Reshaping a nanobody against a Flavobacteriales protein

The target, a carboxypeptidase regulatory-like domain-containing protein from a Flavobacteriales bacterium: MKSILAITLMLLTISACKKEGTGGKATITGHIKHHEVHIPEAEVFIKYGATELPGTSASDYDDQSVASPGDGHYEFEGLNKGDYYVYSTGYDSTISEIVLGGTPVKIKKKSEIIEIDIPVTE

The starting nanobody: QVQLVESGGGSVQAGGSLRLSCAASGSWFRTLTVGWYRQAPGKQRELVAAIFPAGIIFYADFVKGRFTISRDNAKNTVYLQMNSLKPEDTAVYYCKAKGTSLGGPDDPYDYWGQGTQVTVSS

Modelled complex:
């Protein structure tokens, strides 16, 4: 009885693969860009396990960050391998307008640092 | 689909206050990027204030602390409190919920309200 239960628990733990999300060692980083213009202080969002835009509301995403005040740099650390979608919205002062955009990101290696810019437009 | 209804416009004397409301109708109640715009006769439409999904707020320089944007997600409503109104604030005020053409479940177009007139007499 106890040995059968121990084997069952081992099989369940073996079949539980890590999913997209936190608990890993990978990083997604980059800048928020409208063409050549960096967008400082933009809101930045990440959806775990997505390959397409999940939506434009904060509740459509799993985590959020704010792009840096100077050069619009963003970062999501401690990620597992897999598929992600990163989305940003902010203000482009060179055209005085709201911009938004996003891009899918695939992490293929456990300790990968992926540098990818989030393209935004009005 | 999302429909936006502005209210709260009217005529006031200089130094007065008005509170504009932008209520979203329909079944969508997510937090979106919402901007207040204004258009005076013979002028281009200009961004007045914006509130982003995670709560970052932008104000145009001409606001100079006189206006406050806020959001009540339970009511699907964004407000623009306008204090210390000046004759140069006279315009039609519009709210916009920002759409995208990136794909996904959301509508690809911006949603505009019909506009509400604000008139400030000296």

The site combines target strand residues, including Glu43, Phe45, Thr89, Tyr91, Glu97 and Ile98, with a loop from Glu52 to Ser57 and a helical turn at Ala58. The binder meets it with its three CDR loops and part of its framework. Numbering is sequential along each chain.

All structures and outcomes here are computed, so real binding may differ. Each design is built on and compared with the baseline, the best sequence so far.

1. What does D106L do to a CDR3 aspartate that has no steady target contact? Prediction: affinity falls sharply. The model finds no reliable pose, and the contacts do not explain why.

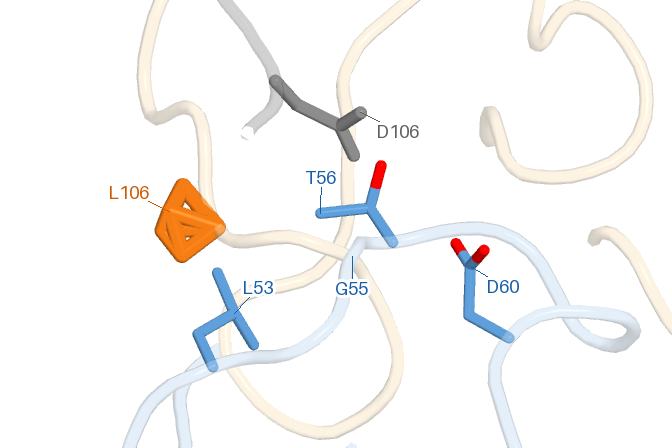
D106L on the baseline pose near target Leu53, Gly55, Thr56 and Asp60, with the old side chain gray, the new one orange and target residues blue. Only one of the repeated predictions is pictured each time, with dashes for its possible hydrogen bonds; only those that persist from model to model count as bonds in the text.

2. How does P53F fare in CDR2, where the proline rests against target Ala58 and Thr89? Prediction: binding is greatly weakened. No dependable pose emerges. Proline is compact and restrains the backbone, and phenylalanine probably cannot reproduce that fit.

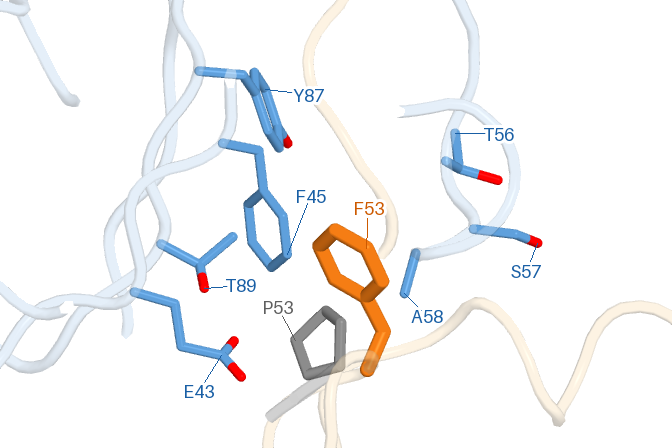
P53F among target Glu43, Phe45, Ala58 and Thr89.

3. What follows from pairing T33Q with D106H? In CDR1, Thr33 touches target Ile98, while binder Asp106 has no lasting partner. Prediction: affinity drops steeply. The model cannot place the binder with confidence, and either substitution could be responsible.

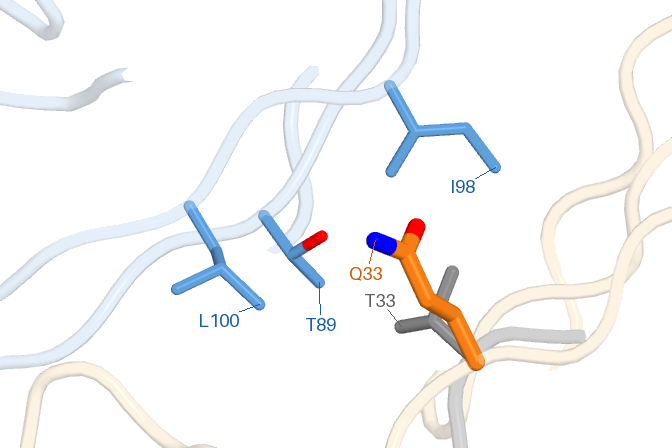
T33Q on the baseline pose, beside target Thr89, Ile98 and Leu100.

4. What about I56T in CDR2? The isoleucine lies against target Glu43 and Val66, and its backbone hydrogen-bonds to Glu43. Prediction: binding improves. Threonine gives up Val66 but keeps the Glu43 contacts and adds a side-chain hydrogen bond. Its hydroxyl likely suits the carboxylate better than a hydrocarbon does. I56T enters the baseline.

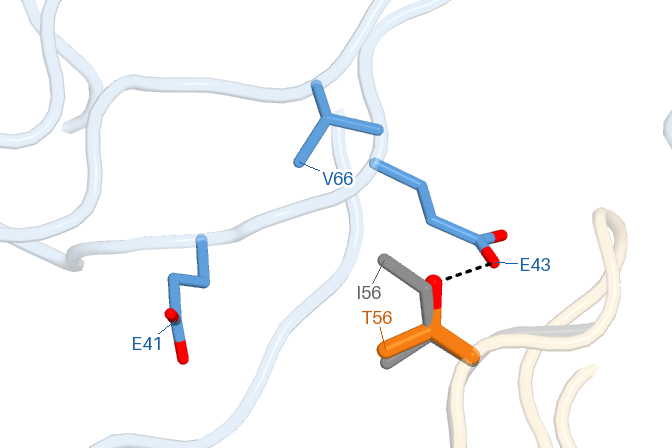
I56T with target Glu41, Glu43 and Val66.

5. How do T33M and K98V act together? Binder Thr33 now hydrogen-bonds to target Thr89 and touches Ile98, while Lys98 in CDR3 lies along target Ile98 and Leu100. Prediction: affinity decreases. Methionine keeps the Ile98 contact without the hydrogen bond, and valine only grazes target Thr56 and Leu100. The lost hydroxyl, the shorter reach or both may be to blame.

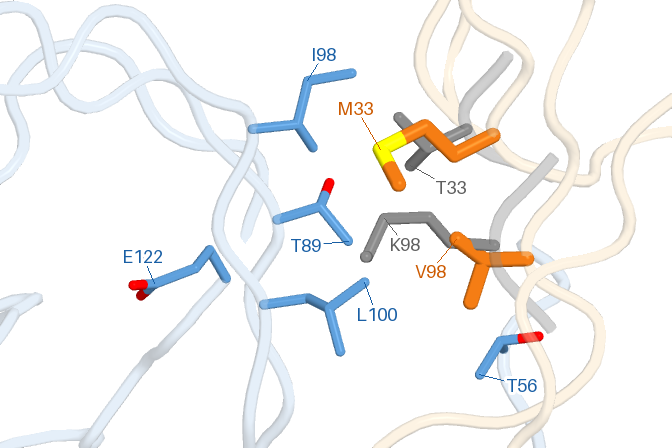
K98V and T33M near target Thr56, Thr89, Ile98 and Leu100.

6. What happens with T31K and F52L? Thr31 in CDR1 only brushes target residues Thr56 to Ser59, while Phe52 in CDR2 covers target Glu43, Thr89, Gly90 and Ile98. Prediction: affinity rises. The backbone of binder Lys31 hydrogen-bonds to target Ser57 and to the backbone of Ala58, a residue it also packs against. Binder Arg30 gains a backbone bond to Ser57 too. Leucine keeps the phenylalanine's partners except Gly90, while binder Thr33 loses its hold on Thr89 and Ile98. A better-seated CDR1 may explain the gain, though neither substitution is tested alone. Both are carried forward.

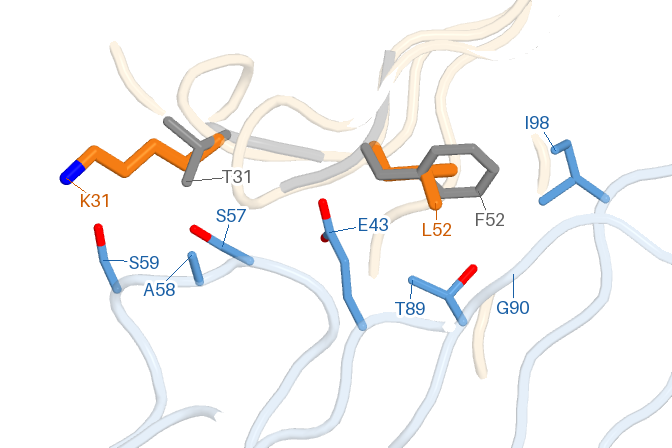
F52L and T31K with target Glu43, Ser57, Ala58, Thr89 and Ile98.

7. Where do R30S and G104A lead? Arg30 bonds to target Ser57 through its backbone, and Gly104 in CDR3 makes no steady contact. Prediction: binding strengthens. Serine preserves the backbone bond, alanine finds no regular partner, and binder Pro108 leaves target Thr56. These contacts offer no clear reason for the gain. Both substitutions join the baseline.

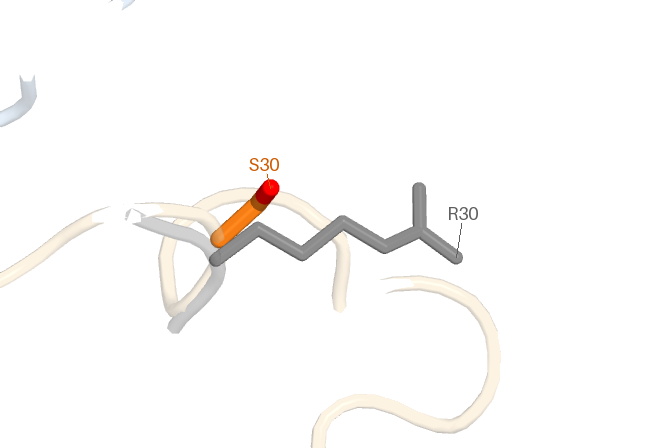
R30S, with no target residue close enough to be drawn.

8. What is the effect of P53L with T100L? Binder Pro53 now nestles against target Phe45, Ala58 and Thr89, and Thr100 in CDR3 touches target Gly55. Prediction: binding is impaired. The new CDR3 leucine reaches target Leu53, Tyr87 and Leu100. The CDR2 leucine gains a backbone bond to target Glu43 but loses Ala58. Binder Ser30 and Lys31 also lose their hydrogen bonds to target Ser57 and Ala58, which may outweigh the added packing.

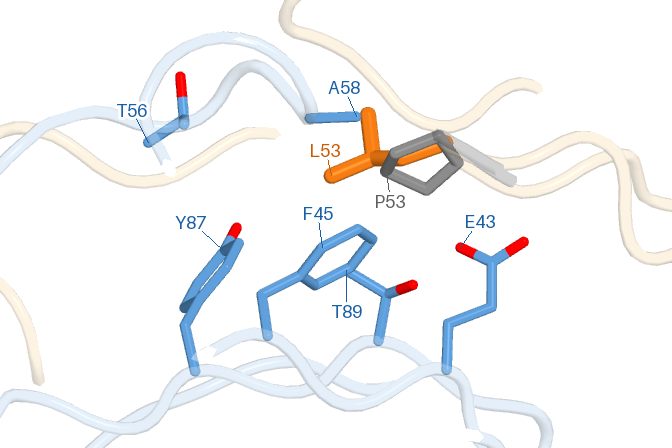
P53L beside target Phe45, Ala58, Tyr87 and Thr89.

9. And if P53L comes with A54I? Next to that same proline, binder Ala54 touches target Glu43 and Phe45 and bonds to Glu43 through its backbone. Prediction: affinity falls. Isoleucine keeps those contacts and adds target Gln64, and binder Lys96 forms a salt bridge with target Glu97. However, binder Leu53 and Lys31 both lack contact with target Ala58, and Ser30 loses its bond to Ser57. Again, a loosened CDR1 is a plausible cause.

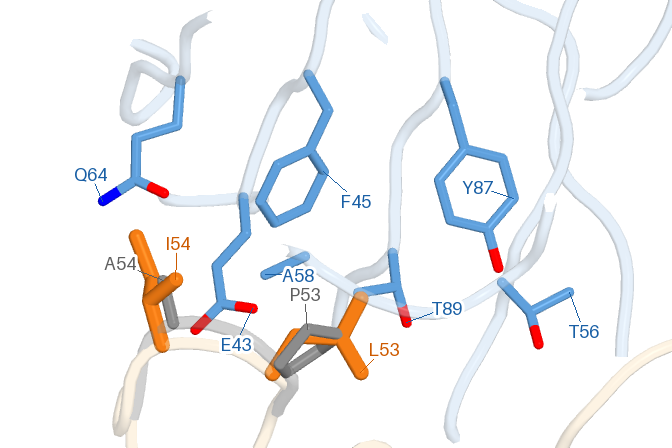
P53L and A54I with target Glu43, Phe45, Ala58, Gln64 and Thr89.

10. What does P53L do alone, replacing the proline that meets target Phe45, Ala58 and Thr89? Prediction: affinity decreases sharply. Leucine retains Phe45 and Thr89 and bonds to Glu43 through its backbone, but Ala58 is lost, as are the CDR1 hydrogen bonds to target Ser57 and Ala58. This suggests that the proline helps seat the neighboring loop, and that T100L and A54I each offset part of the cost of replacing it.

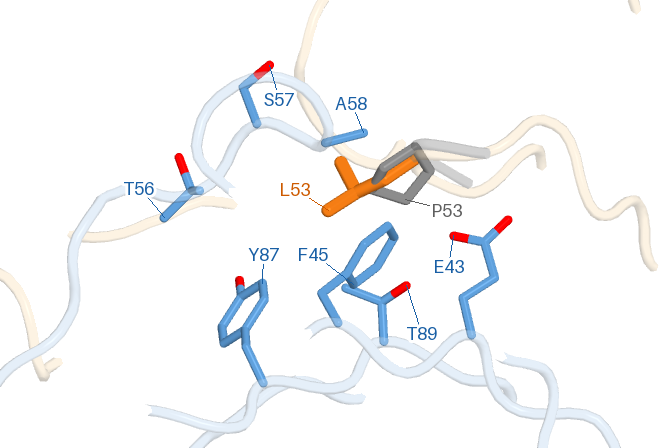
P53L among target Glu43, Phe45, Ser57, Ala58 and Thr89.

11. How does the interface respond to T33E and P53S? Binder Thr33 now only skims target Thr89 and Ile98, while Pro53 contacts target Phe45, Ala58 and Thr89. Prediction: binding weakens severely. Glutamate packs against Thr89 and Ile98 but brings negative charge close to target Glu43. Serine makes only glancing contact with target Glu43 and Thr56, and the CDR1 bonds to Ser57 and Ala58 disappear. Repulsion and lost proline packing could both contribute.

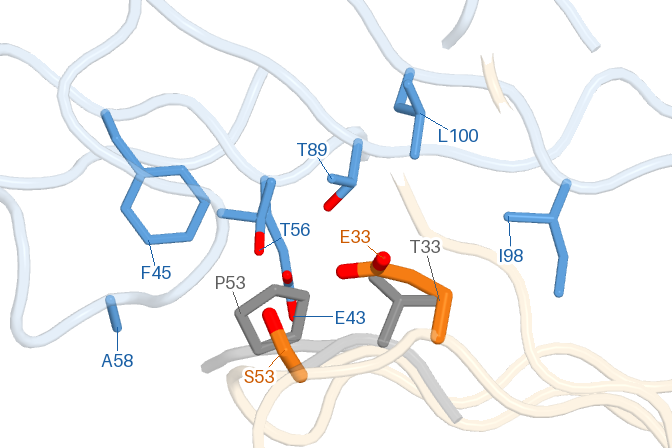
P53S and T33E near target Glu43, Phe45, Ala58, Thr89 and Ile98.

12. What comes of L52I with P53D? Binder Leu52 lies on target Glu43, Thr89 and Ile98, beside the proline's contacts with Phe45, Ala58 and Thr89. Prediction: affinity falls a long way. The binder shifts position, with isoleucine losing Glu43 and aspartate instead touching target Thr56 and hydrogen-bonding to Tyr87. The CDR1 bonds to Ser57 and Ala58 break. Losing the proline may be enough to explain this, though isoleucine could add to the cost.

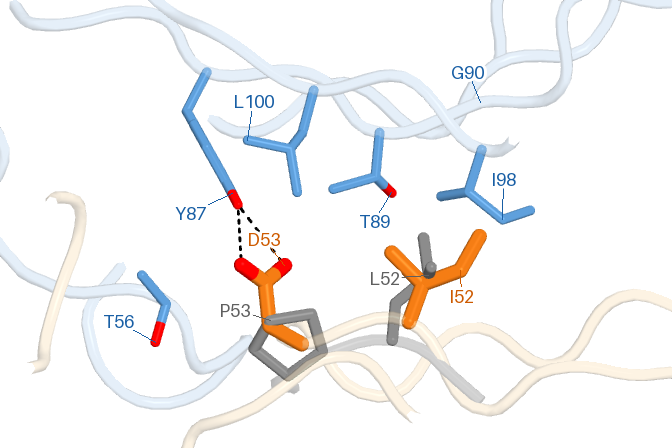
P53D and L52I, with the old binder laid onto the new pose, near target Thr56, Tyr87, Thr89 and Ile98.

13. What does D106S change, given that binder Asp106 now sits near the like-charged target Glu52? Prediction: affinity is about the same. Serine hydrogen-bonds to Glu52 and to the backbone of target Leu53. That looks like better chemistry, but it brings no clear predicted gain, so the baseline keeps aspartate.

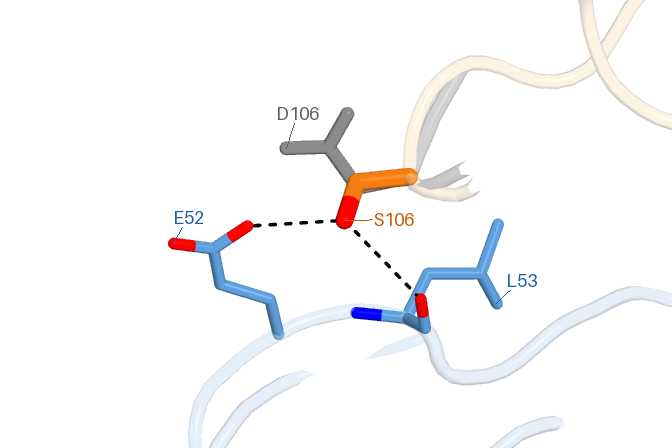
D106S with target Glu52 and Leu53.

14. How do P53G and G55A affect CDR2? The proline touches target Phe45, Ala58 and Thr89, and the backbone of binder Gly55 bonds to target Glu43. Prediction: binding is heavily impaired. No convincing pose is found. Swapping proline for glycine frees the backbone, while swapping glycine for alanine restricts it, and either might distort the turn.

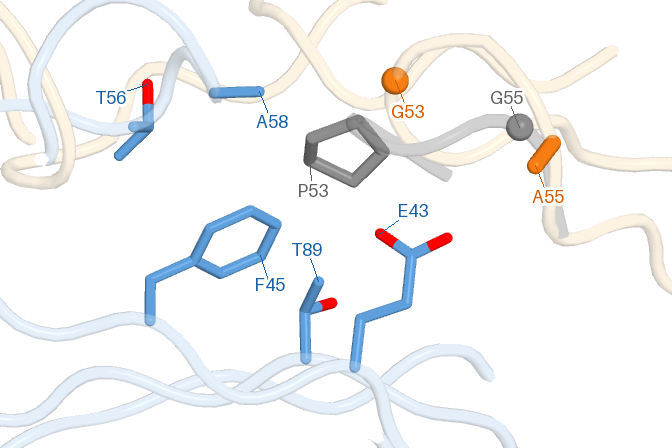
P53G and G55A on the baseline pose, near target Glu43, Phe45, Ala58 and Thr89.

15. What results from G55L with K96R? Binder Gly55 supplies that backbone bond to target Glu43, and Lys96 in CDR3 hardly reaches target Glu97. Prediction: affinity drops substantially. Arginine forms a salt bridge with Glu97, but leucine loses the Glu43 bond, and the CDR1 bonds to target Ser57 and Ala58 vanish. The turn may need glycine's backbone freedom, although the two substitutions are not separated.

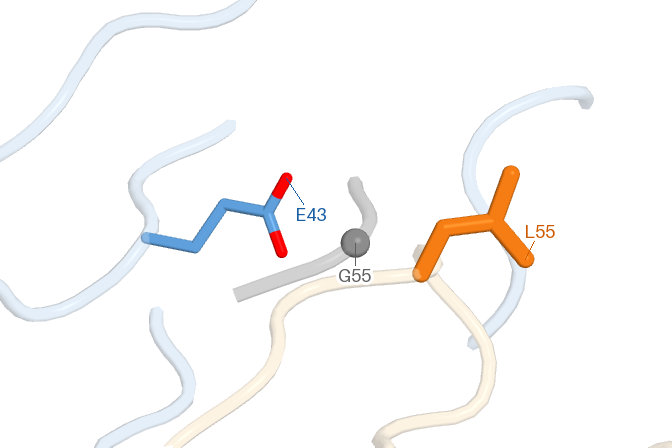
G55L beside target Glu43.

The best overall is design 7, which carries R30S, T31K, F52L, I56T and G104A. It has a confidently modelled interface and is predicted to bind much more strongly than the starting nanobody.

Its sequence: QVQLVESGGGSVQAGGSLRLSCAASGSWFSKLTVGWYRQAPGKQRELVAAILPAGTIFYADFVKGRFTISRDNAKNTVYLQMNSLKPEDTAVYYCKAKGTSLGAPDDPYDYWGQGTQVTVSS

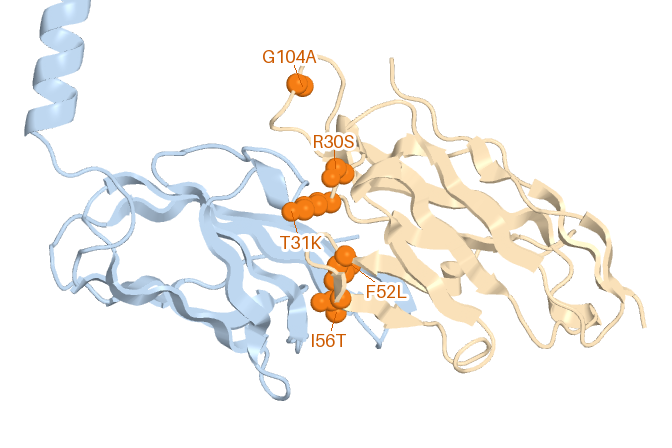
The final complex, with the target pale blue, the binder pale orange and side chains that differ from the start as orange spheres.

The predictions favor a compact CDR2 turn around target Glu43. Binder Ala54, Gly55 and Thr56 offer it backbone hydrogen bonds, and the small hydroxyl side chain at position 56 adds to them. Binder Pro53 fits against target Phe45, Ala58 and Thr89, and every design that replaces it has lower predicted affinity. They also favor CDR1 held against target Ser57 and Ala58 through the backbone of Ser30 and Lys31, so loop placement may matter more there than side-chain charge.

Nonpolar packing supports these bonds. Binder Leu47, Ala50 and Leu52 cover target Ile98, Phe58 meets target Tyr91, and Lys98 and Pro108 reach target Leu100. Binder Tyr37 adds a hydrogen bond to target Glu97.

The changes to avoid are replacing binder Pro53 and putting leucine at 106, where aspartate or serine is tolerated. Evidence from paired substitutions also cautions against replacing binder Gly55, shortening Lys98, or placing longer side chains at 33, particularly an acid near target Glu43. Extra packing or a salt bridge to target Glu97 is not predicted to make up for unseating CDR1 and CDR2.